# A minibinder for ribosomal RNA large subunit methyltransferase H

Our target was ribosomal RNA large subunit methyltransferase H from Veillonellaceae.

Target sequence: MKYHIITIGKIKEAYLTAGMNEFLKRMKPFAQVEITVLAEEKMPARPSPAEKMQVLEKEGAKMSAHIRDTSYIYALDVQGRLLSSECLAAQMEEKSVHGYSEFTFIIGGPFGLAESVRTRAHQCISFGRMTFTHQMMRLLLLEQLYRVNKIQRHEPYHW

Starting binder: GREQLELALKQIKRVYAETERAIEALENSPDPGEASEEAIASLEHILGLLVFVWNAVMEKLAQ

Predicted complex (target, then binder):
């Protein structure tokens, strides 16, 4: 199984780095995980709604350029479809059977996610209605992907 | 290195406490509803995730 995570900005917190590295280590027997980290676009100090949208669409264009045609695309959005780990596991298994060789997960930056990216995604999903920082969402996503693999393999799950 | 792992532990303690306070605030809300229950469940998942990362960091420090 191949996962591609496209995200904005570097992780700056030691605990997030430590947590992400641990899940990446645990994922090695199950999957190839590629993380593409793109630079944040500059946002004006007091952006108008139009200026904010323009910056977001510039970010979105860069993200979309990294998406592969063979990929099933999930956009992570707090307003997306709420999806349990069990439902995600079942969906990804179904999509794999139907020919998708890669799953791409898109996490927007601190200002959100471009509408063009939401439209390009096959699904917009949420792991909860709470707003988390985009950096915390990376750790949460890796934990969820590990959990999905344990569910698909019918293996014991810790916590 | 060791310094980064120790920093990670400090950060986890702080974020864990902040998350507990957020749960308390939602539980004490005068208008609890489905959104509050979902938010609390998400924050409780984060608490478990923080404990997991704490244990992984502690294991590395013990080596």
């Amino acid at each position: 199984m191949k996962y591609h995570i496209i995200t904005i900005g570097k992780i700056k917190e030691a605990y997030l780095t430590a947590g992400m590295n641990e899940f990446l280590k645990r994922m090695k027997p199950f999957a190839q995980v590629e993380i593409t980290v793109l630079a944040e676009e500059k946002m004006p100090a007091r952006p108008s709604p139009a200026e904010k949208m323009q910056v977001l669409e510039k970010e979105g264009a860069k993200m979309s350029a990294h998406i592969r045609d063979t990929s099933y695309i999930y956009a992570l959005d707090v307003q997306g479809r709420l999806l349990s780990s069990e439902c995600l596991a079942a969906q990804m298994e179904e999509k794999s059977v139907h020919g998708y060789s890669e799953f791409t997960f898109i996490i927007g930056g601190p200002f959100g996610l471009a509408e063009s990216v939401r439209t390009r995604a096959h699904q917009c999903i949420s792991f909860g209605r709470m707003t988390f920082t985009h950096q915390m969402m990376r750790l949460l996503l890796l934990e969820q992907l590990y959990r999905v693999n344990k569910i698909q393999r019918h293996e014991p799950y810790h916590w | 290195g060791r310094e980064q792992l120790e920093l990670a532990l400090k950060q986890i303690k702080r974020v864990y406490a902040e998350t507990e306070r957020a749960i308390e605030a939602l539980e004490n809300s005068p208008d609890p509803g489905e959104a509050s229950e979902e938010a609390i469940a998400s924050l409780e998942h984060i608490l478990g995730l923080l404990v997991f990362v704490w244990n992984a960091v502690m294991e590395k420090l013990a080596q």

Every structure and binding outcome here was predicted by computer, and none was measured.

## The contacts along both binder helices

The first trial put serine in place of the binder's Gln11 and tryptophan in place of its Phe52. Computed binding went down sharply. Gln11, on the first helix, had hydrogen-bonded to the target's Glu13 and to the backbone of its Ala14 and Tyr15. Phe52, on the second, had rested against target Phe23, Arg26 and Trp159. The variant could not be placed reliably, and either edit may have been responsible.

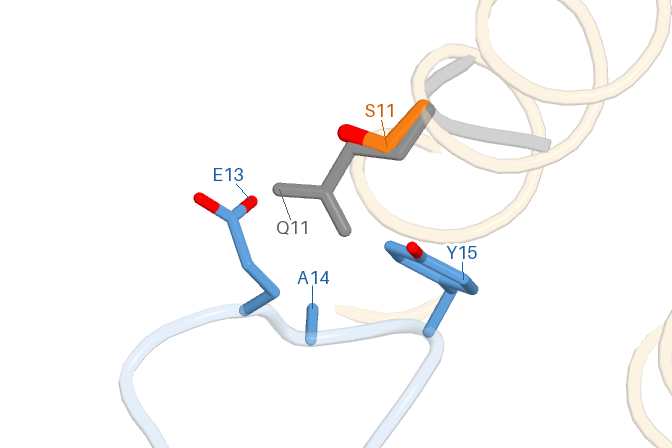
Serine in place of Gln11, overlaid on the earlier pose, with the old side chain gray, the new one orange, and target Glu13, Ala14 and Tyr15 blue. Throughout, dashed lines are the polar contacts of just the one model drawn; some don't hold up in repeat predictions, and the text doesn't count them.

Trial 2, tyrosine in place of Phe52, came out far behind the starting design in the prediction. Tyrosine adds only a hydroxyl, yet no dependable pose emerged. Perhaps the site by target Phe23 and Trp159 had no room for a polar tip.

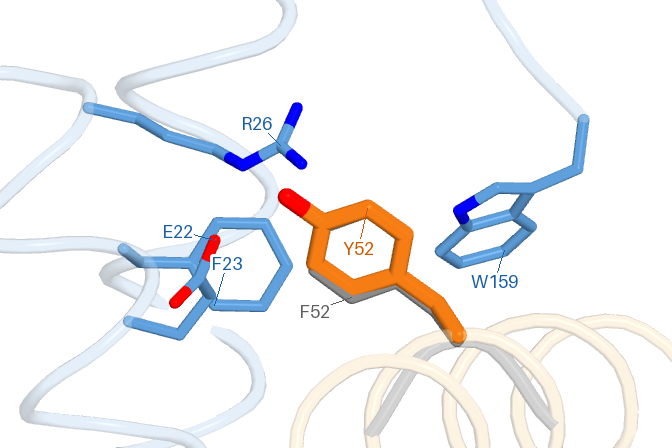
Tyrosine in place of Phe52, set on the earlier pose beside target Phe23, Arg26 and Trp159.

Serine in place of Phe52, in trial 3, was predicted to diminish binding greatly. Its contacts were uncertain, but such a small side chain probably could not cover the surface the ring had covered.

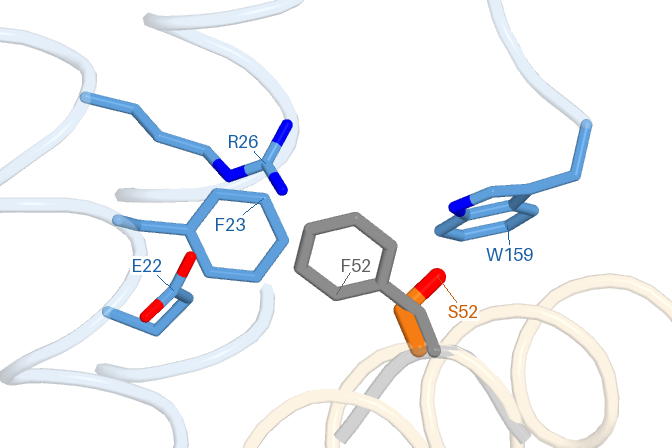
Serine in place of Phe52, overlaid on the earlier pose near target Phe23, Arg26 and Trp159.

Trial 4 put lysine in place of Ala8 and tyrosine in place of Val15, both on the binder's first helix, and computed binding fell steeply. Lysine kept alanine's contact with target Ala14 but traded target Tyr15 for Ala18. The new tyrosine touched target Tyr15, as valine had, and also reached target Met136. Meanwhile, binder Leu7 and Gln11 lost hold of target Ala14, backbone hydrogen bond included. The added bulk may have pushed this helix out of position.

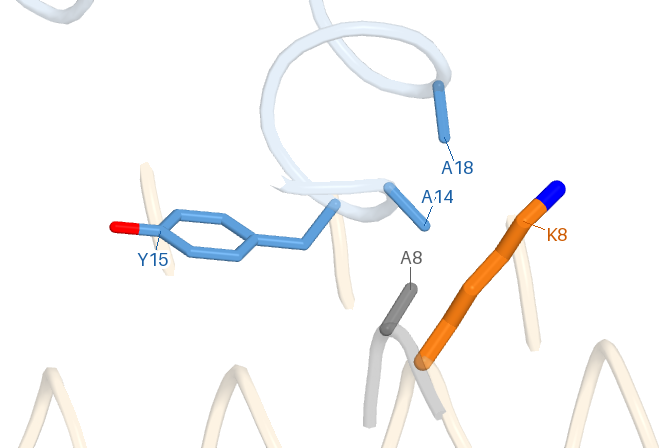
Lysine in place of Ala8, with target Ala14, Tyr15 and Ala18.

With alanine in place of Leu50 and serine in place of Ala56, trial 5 finished far behind in the prediction. The original second-helix residues had touched target Tyr15 and Glu22, respectively. Losing leucine's nonpolar bulk was a plausible cost, though the variant had no clear pose and neither edit was tested alone.

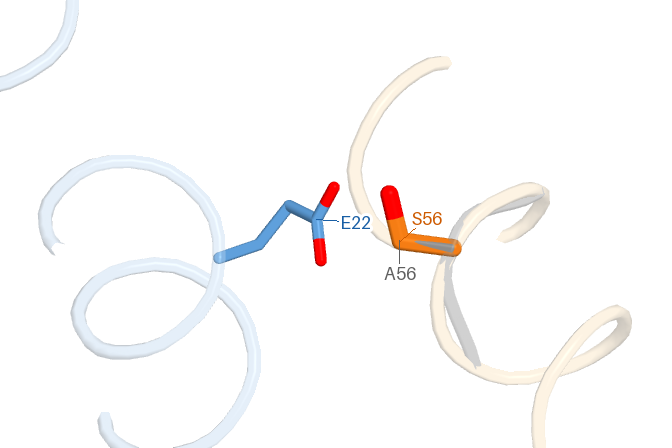
Serine in place of Ala56, laid onto the earlier pose by target Glu22.

In trial 6, phenylalanine in place of Glu38 sent computed binding far down. This second-helix glutamate had only grazed target Leu82 and Arg129, and the variant's position was uncertain. The contacts did not explain so large a loss.

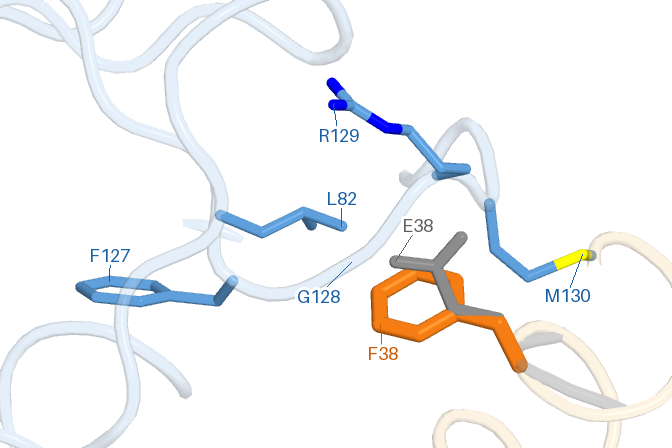
Phenylalanine in place of Glu38, set on the earlier pose near target Leu82, Arg129 and Met130.

Trial 7, arginine in place of Phe52, was predicted to diminish binding severely. No trustworthy pose emerged, but the edit would have brought a positive charge near target Arg26. With tyrosine and serine also faring poorly, the site seemed to prefer a wholly nonpolar ring.

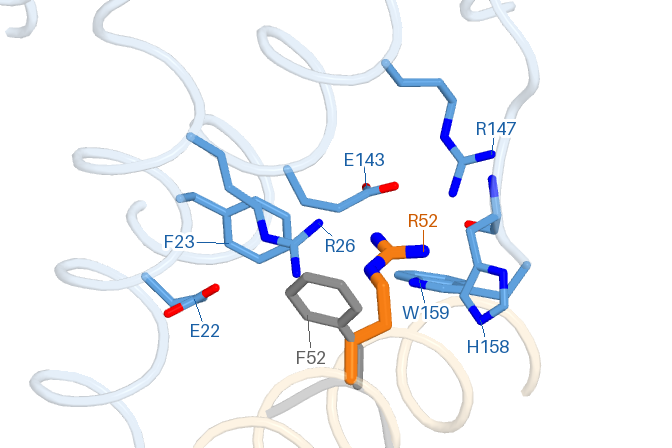
Arginine in place of Phe52, overlaid on the earlier pose among target Phe23, Arg26 and Trp159.

For trial 8, the edits were aspartate in place of Ser42 and phenylalanine in place of Leu49. Computed binding dropped a long way. On the second helix, Ser42 had touched target Met130, while Leu49 had nestled among target Phe23, Leu139, Leu140, Glu143 and Trp159. Either a charge beside methionine or a crowded pocket could have hurt, and there was no reliable pose to consult.

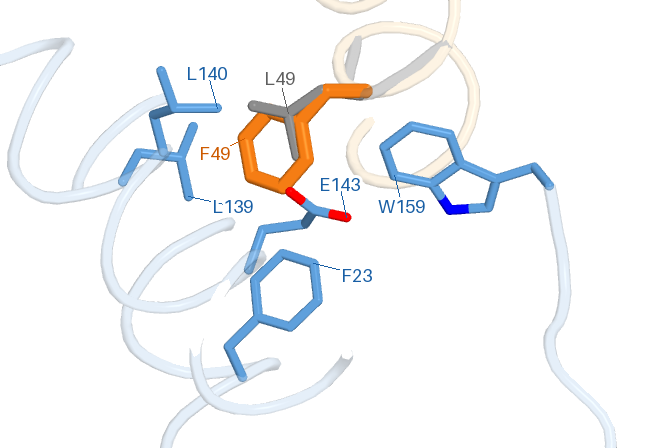
Phenylalanine in place of Leu49, set on the earlier pose among target Phe23, Leu139 and Trp159.

Glutamine in place of Glu38 and isoleucine in place of Ala39 left trial 9 far behind in the prediction. Ala39 had sat against target Met130, where a branched side chain might not fit. But the new contacts were unclear, and changing Glu38 alone had already been costly.

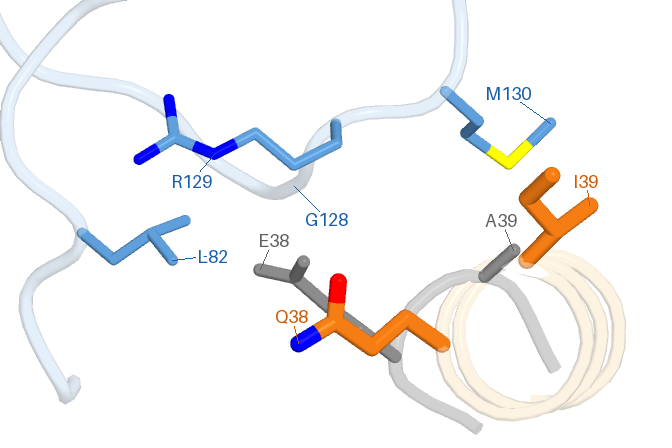
Glutamine in place of Glu38 and isoleucine in place of Ala39, with target Leu82, Arg129 and Met130.

## The target's stretch from Glu13 to Arg26

Trial 10, still built on the starting binder, put glutamate in place of Gln11 and isoleucine in place of Val53. Together they were predicted to boost binding. Glu11 kept the backbone hydrogen bonds to target Ala14 and Tyr15, although it lost the bond to target Glu13 and set a like charge beside it. Where valine had touched only target Gly19, isoleucine also reached Ala18 and Leu139. Binder Leu49 lost contact with target Leu140 and Glu143.

Fuller packing over the target's small glycine and alanine may have helped, as may glutamate's strength as a hydrogen-bond acceptor, but neither edit could be credited alone. Both were carried forward in the best design so far.

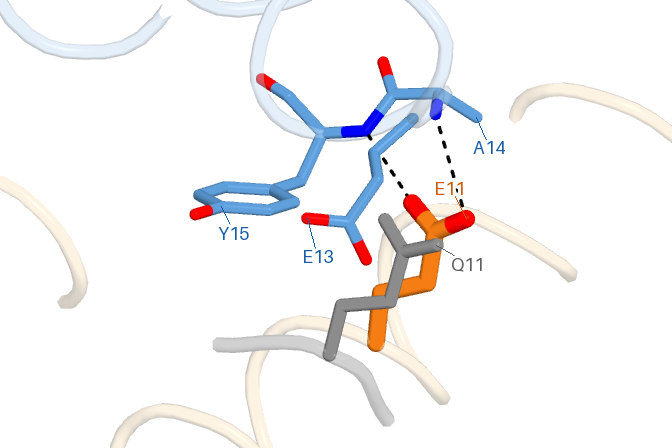
Glutamate in place of Gln11, with target Glu13, Ala14 and Tyr15.

Next, trial 11 put arginine in place of the new Glu11, and computed binding went down heavily. A positive charge might have seemed a natural partner for target Glu13, yet no convincing pose appeared. Arginine's side chain cannot accept hydrogen bonds from backbone amides, which may have mattered more.

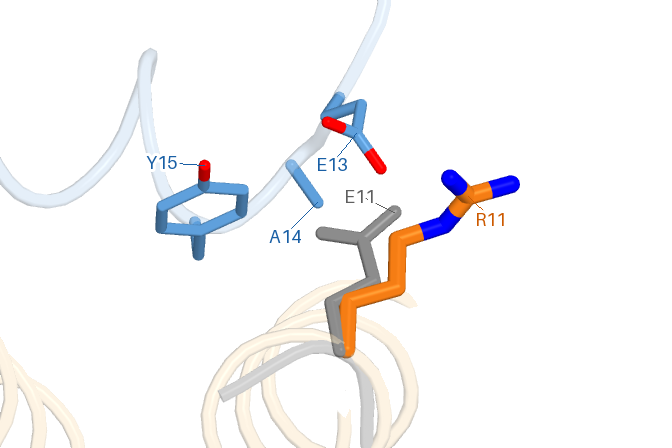
Arginine in place of Glu11, laid onto the earlier pose by target Glu13, Ala14 and Tyr15.

Trial 12 combined methionine in place of Phe52 with arginine in place of Ala56, and came out far behind in the prediction. Phe52 had been lying against target Glu22, Phe23 and Arg26, and Ala56 against that same glutamate. The pose was too uncertain to show any new salt bridge. Losing the flat ring or crowding alanine's space could each have hurt.

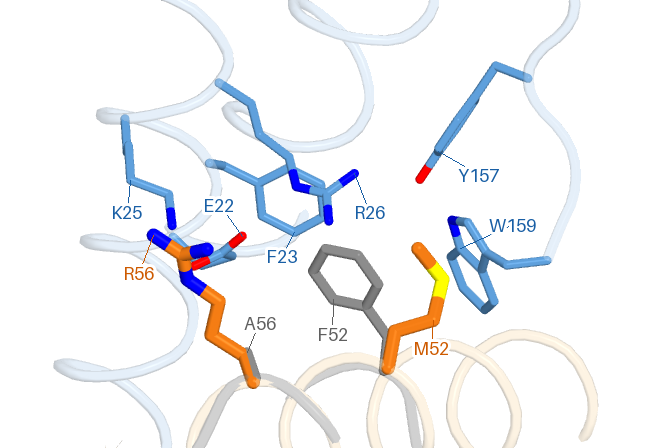
Methionine in place of Phe52 and arginine in place of Ala56, overlaid on the earlier pose near target Glu22, Phe23 and Arg26.

Lysine in place of Glu11, in trial 13, was predicted to diminish binding by a wide margin. Lysine formed a salt bridge with target Glu13 and still touched target Tyr15, but the backbone hydrogen bonds were gone. Binder Arg14 also lost its own salt bridge to Glu13, and binder Ile53 lost contact with target Ala18. As with arginine, gripping the backbone appeared to matter more than pairing charges.

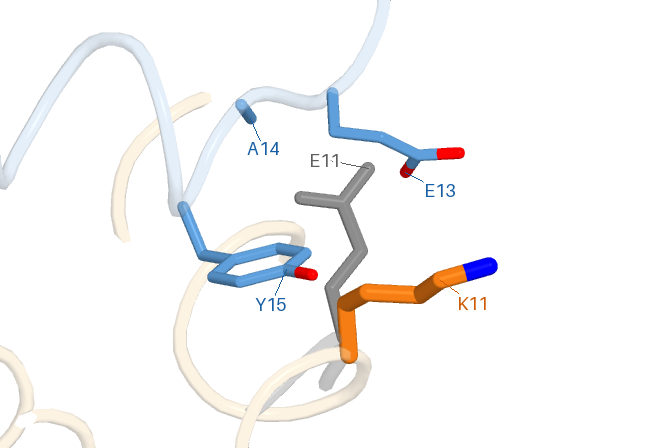
Lysine in place of Glu11, with target Glu13, Ala14 and Tyr15.

## The target's Leu139 pocket and Tyr15 patch

Trial 14 placed glutamate in place of Leu49, and computed binding plunged. Leucine had been sitting among target Phe23, Leu139 and Trp159. The variant could not be positioned with confidence, but burying a charge among those nonpolar groups, near target Glu143, was probably expensive.

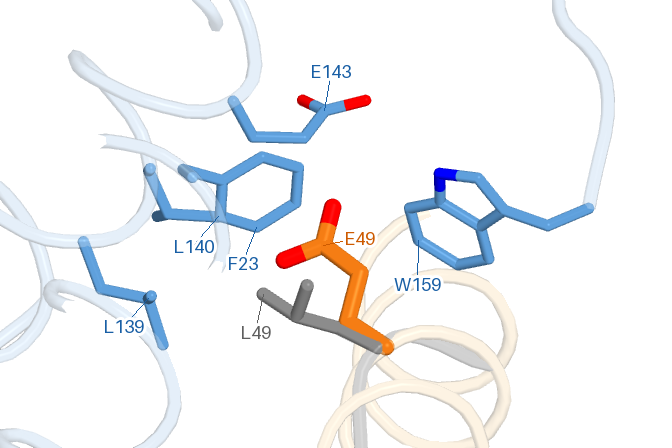
Glutamate in place of Leu49, set on the earlier pose among target Phe23, Leu139, Glu143 and Trp159.

Proline in place of Glu11 and tryptophan in place of Ala56 put trial 15 far behind in the prediction, with no dependable pose. Proline tends to disrupt helices and could not have reproduced glutamate's hydrogen bonds to the target backbone. Tryptophan may also have been too large beside target Glu22.

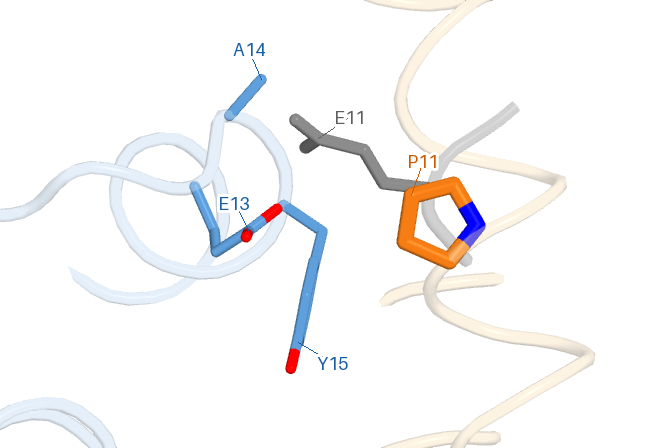
Proline in place of Glu11, with target Glu13, Ala14 and Tyr15.

Trial 16 brought tryptophan in place of Ala8 and tyrosine in place of Ile12, a pair predicted to diminish binding greatly. Both original residues had leaned on target Tyr15, and Ala8 on target Ala14 too. The new contacts were unresolved, but as in trial 4, this face of the first helix may have lacked room.

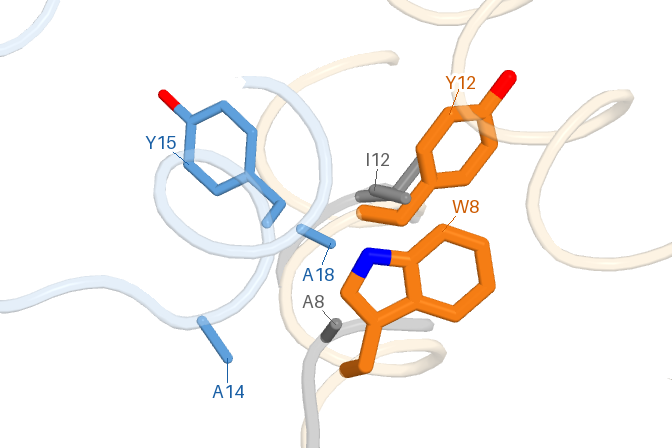
Tryptophan in place of Ala8 and tyrosine in place of Ile12, with target Ala14, Tyr15 and Ala18.

With aspartate in place of Leu49, in trial 17, computed binding went far down. There was no reliable pose, and the shorter acid presumably suited leucine's largely nonpolar pocket no better than glutamate had.

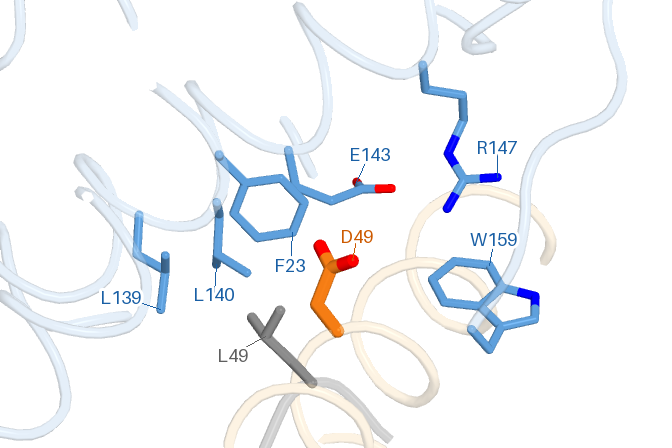
Aspartate in place of Leu49, with target Phe23, Leu139, Glu143 and Trp159.

## Around the target's Met130 and Glu143

Trial 18, tyrosine in place of Leu43 on the second helix, came out ahead in the prediction. Like leucine, tyrosine lay against Met130 in a target loop, and binder His45 gained a packing contact with target Glu143. Aromatic rings often pair well with methionine's sulfur, which may explain the gain. Tyr43 joined Glu11 and Ile53 in the best design so far.

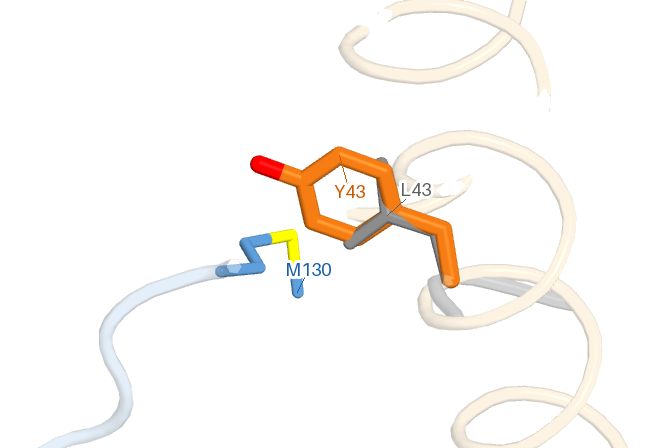
Tyrosine in place of Leu43, with target Met130.

Tyrosine in place of Leu49, in trial 19, was predicted to diminish binding sharply. On the target, the ring kept Leu139 and Trp159, reached Leu140 and hydrogen-bonded to Glu143, but let go of Phe23. Binder His45 lost both its hydrogen bond and its packing with Glu143, and binder Ile46 lost target Leu140. Tyrosine seemed to have made its contacts at its neighbors' expense.

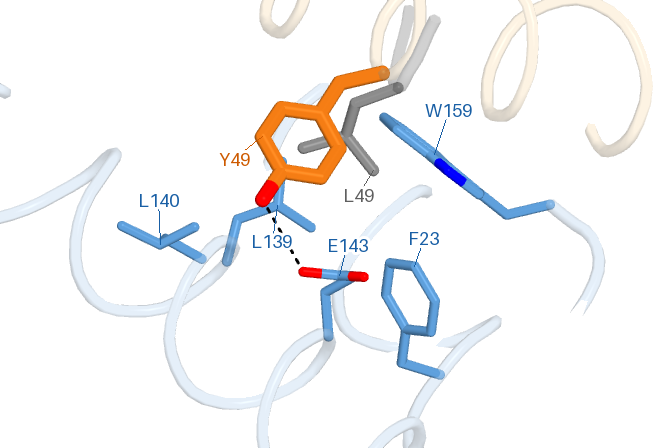
Tyrosine in place of Leu49, with target Phe23, Leu139, Leu140, Glu143 and Trp159.

## The whole interface

The best design overall came from trial 18 and stood far ahead of the start in the prediction, with a confidently modelled interface. It carried glutamate in place of Gln11, tyrosine in place of Leu43 and isoleucine in place of Val53.

Final binder: GREQLELALKEIKRVYAETERAIEALENSPDPGEASEEAIASYEHILGLLVFIWNAVMEKLAQ

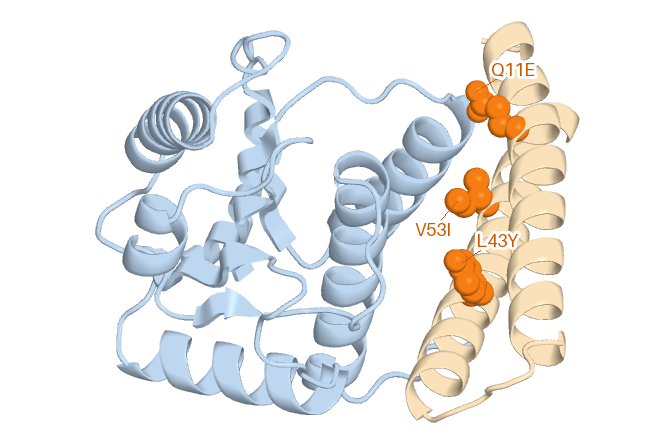
The whole final complex, with the target pale blue, the binder pale orange and the side chains that differ from the start as orange spheres.

So what did this target want? On the binder's first helix, the predictions favored a hydrogen-bond acceptor at position 11, facing the backbone of target Ala14 and Tyr15, with binder Arg14 pairing with target Glu13. They favored keeping compact nonpolar side chains at binder positions 8, 12 and 15, around the target's tyrosine.

On the second helix, they favored tyrosine at 43 against target Met130, leucine at 49 in the pocket, and phenylalanine at 52 beside target Phe23 and Arg26. Histidine at 45 and isoleucine at 46 supplied further contacts but were never edited. Support for leucine at 50, isoleucine at 53 and small residues at 39, 42 and 56 came only from paired edits.

The predictions argued against a positive charge at binder position 11, an acid or a bulky ring at 49, a polar group at 52 and, for unclear reasons, phenylalanine at 38. They also disfavored new salt bridges or hydrogen bonds that came at the cost of contacts the binder already had.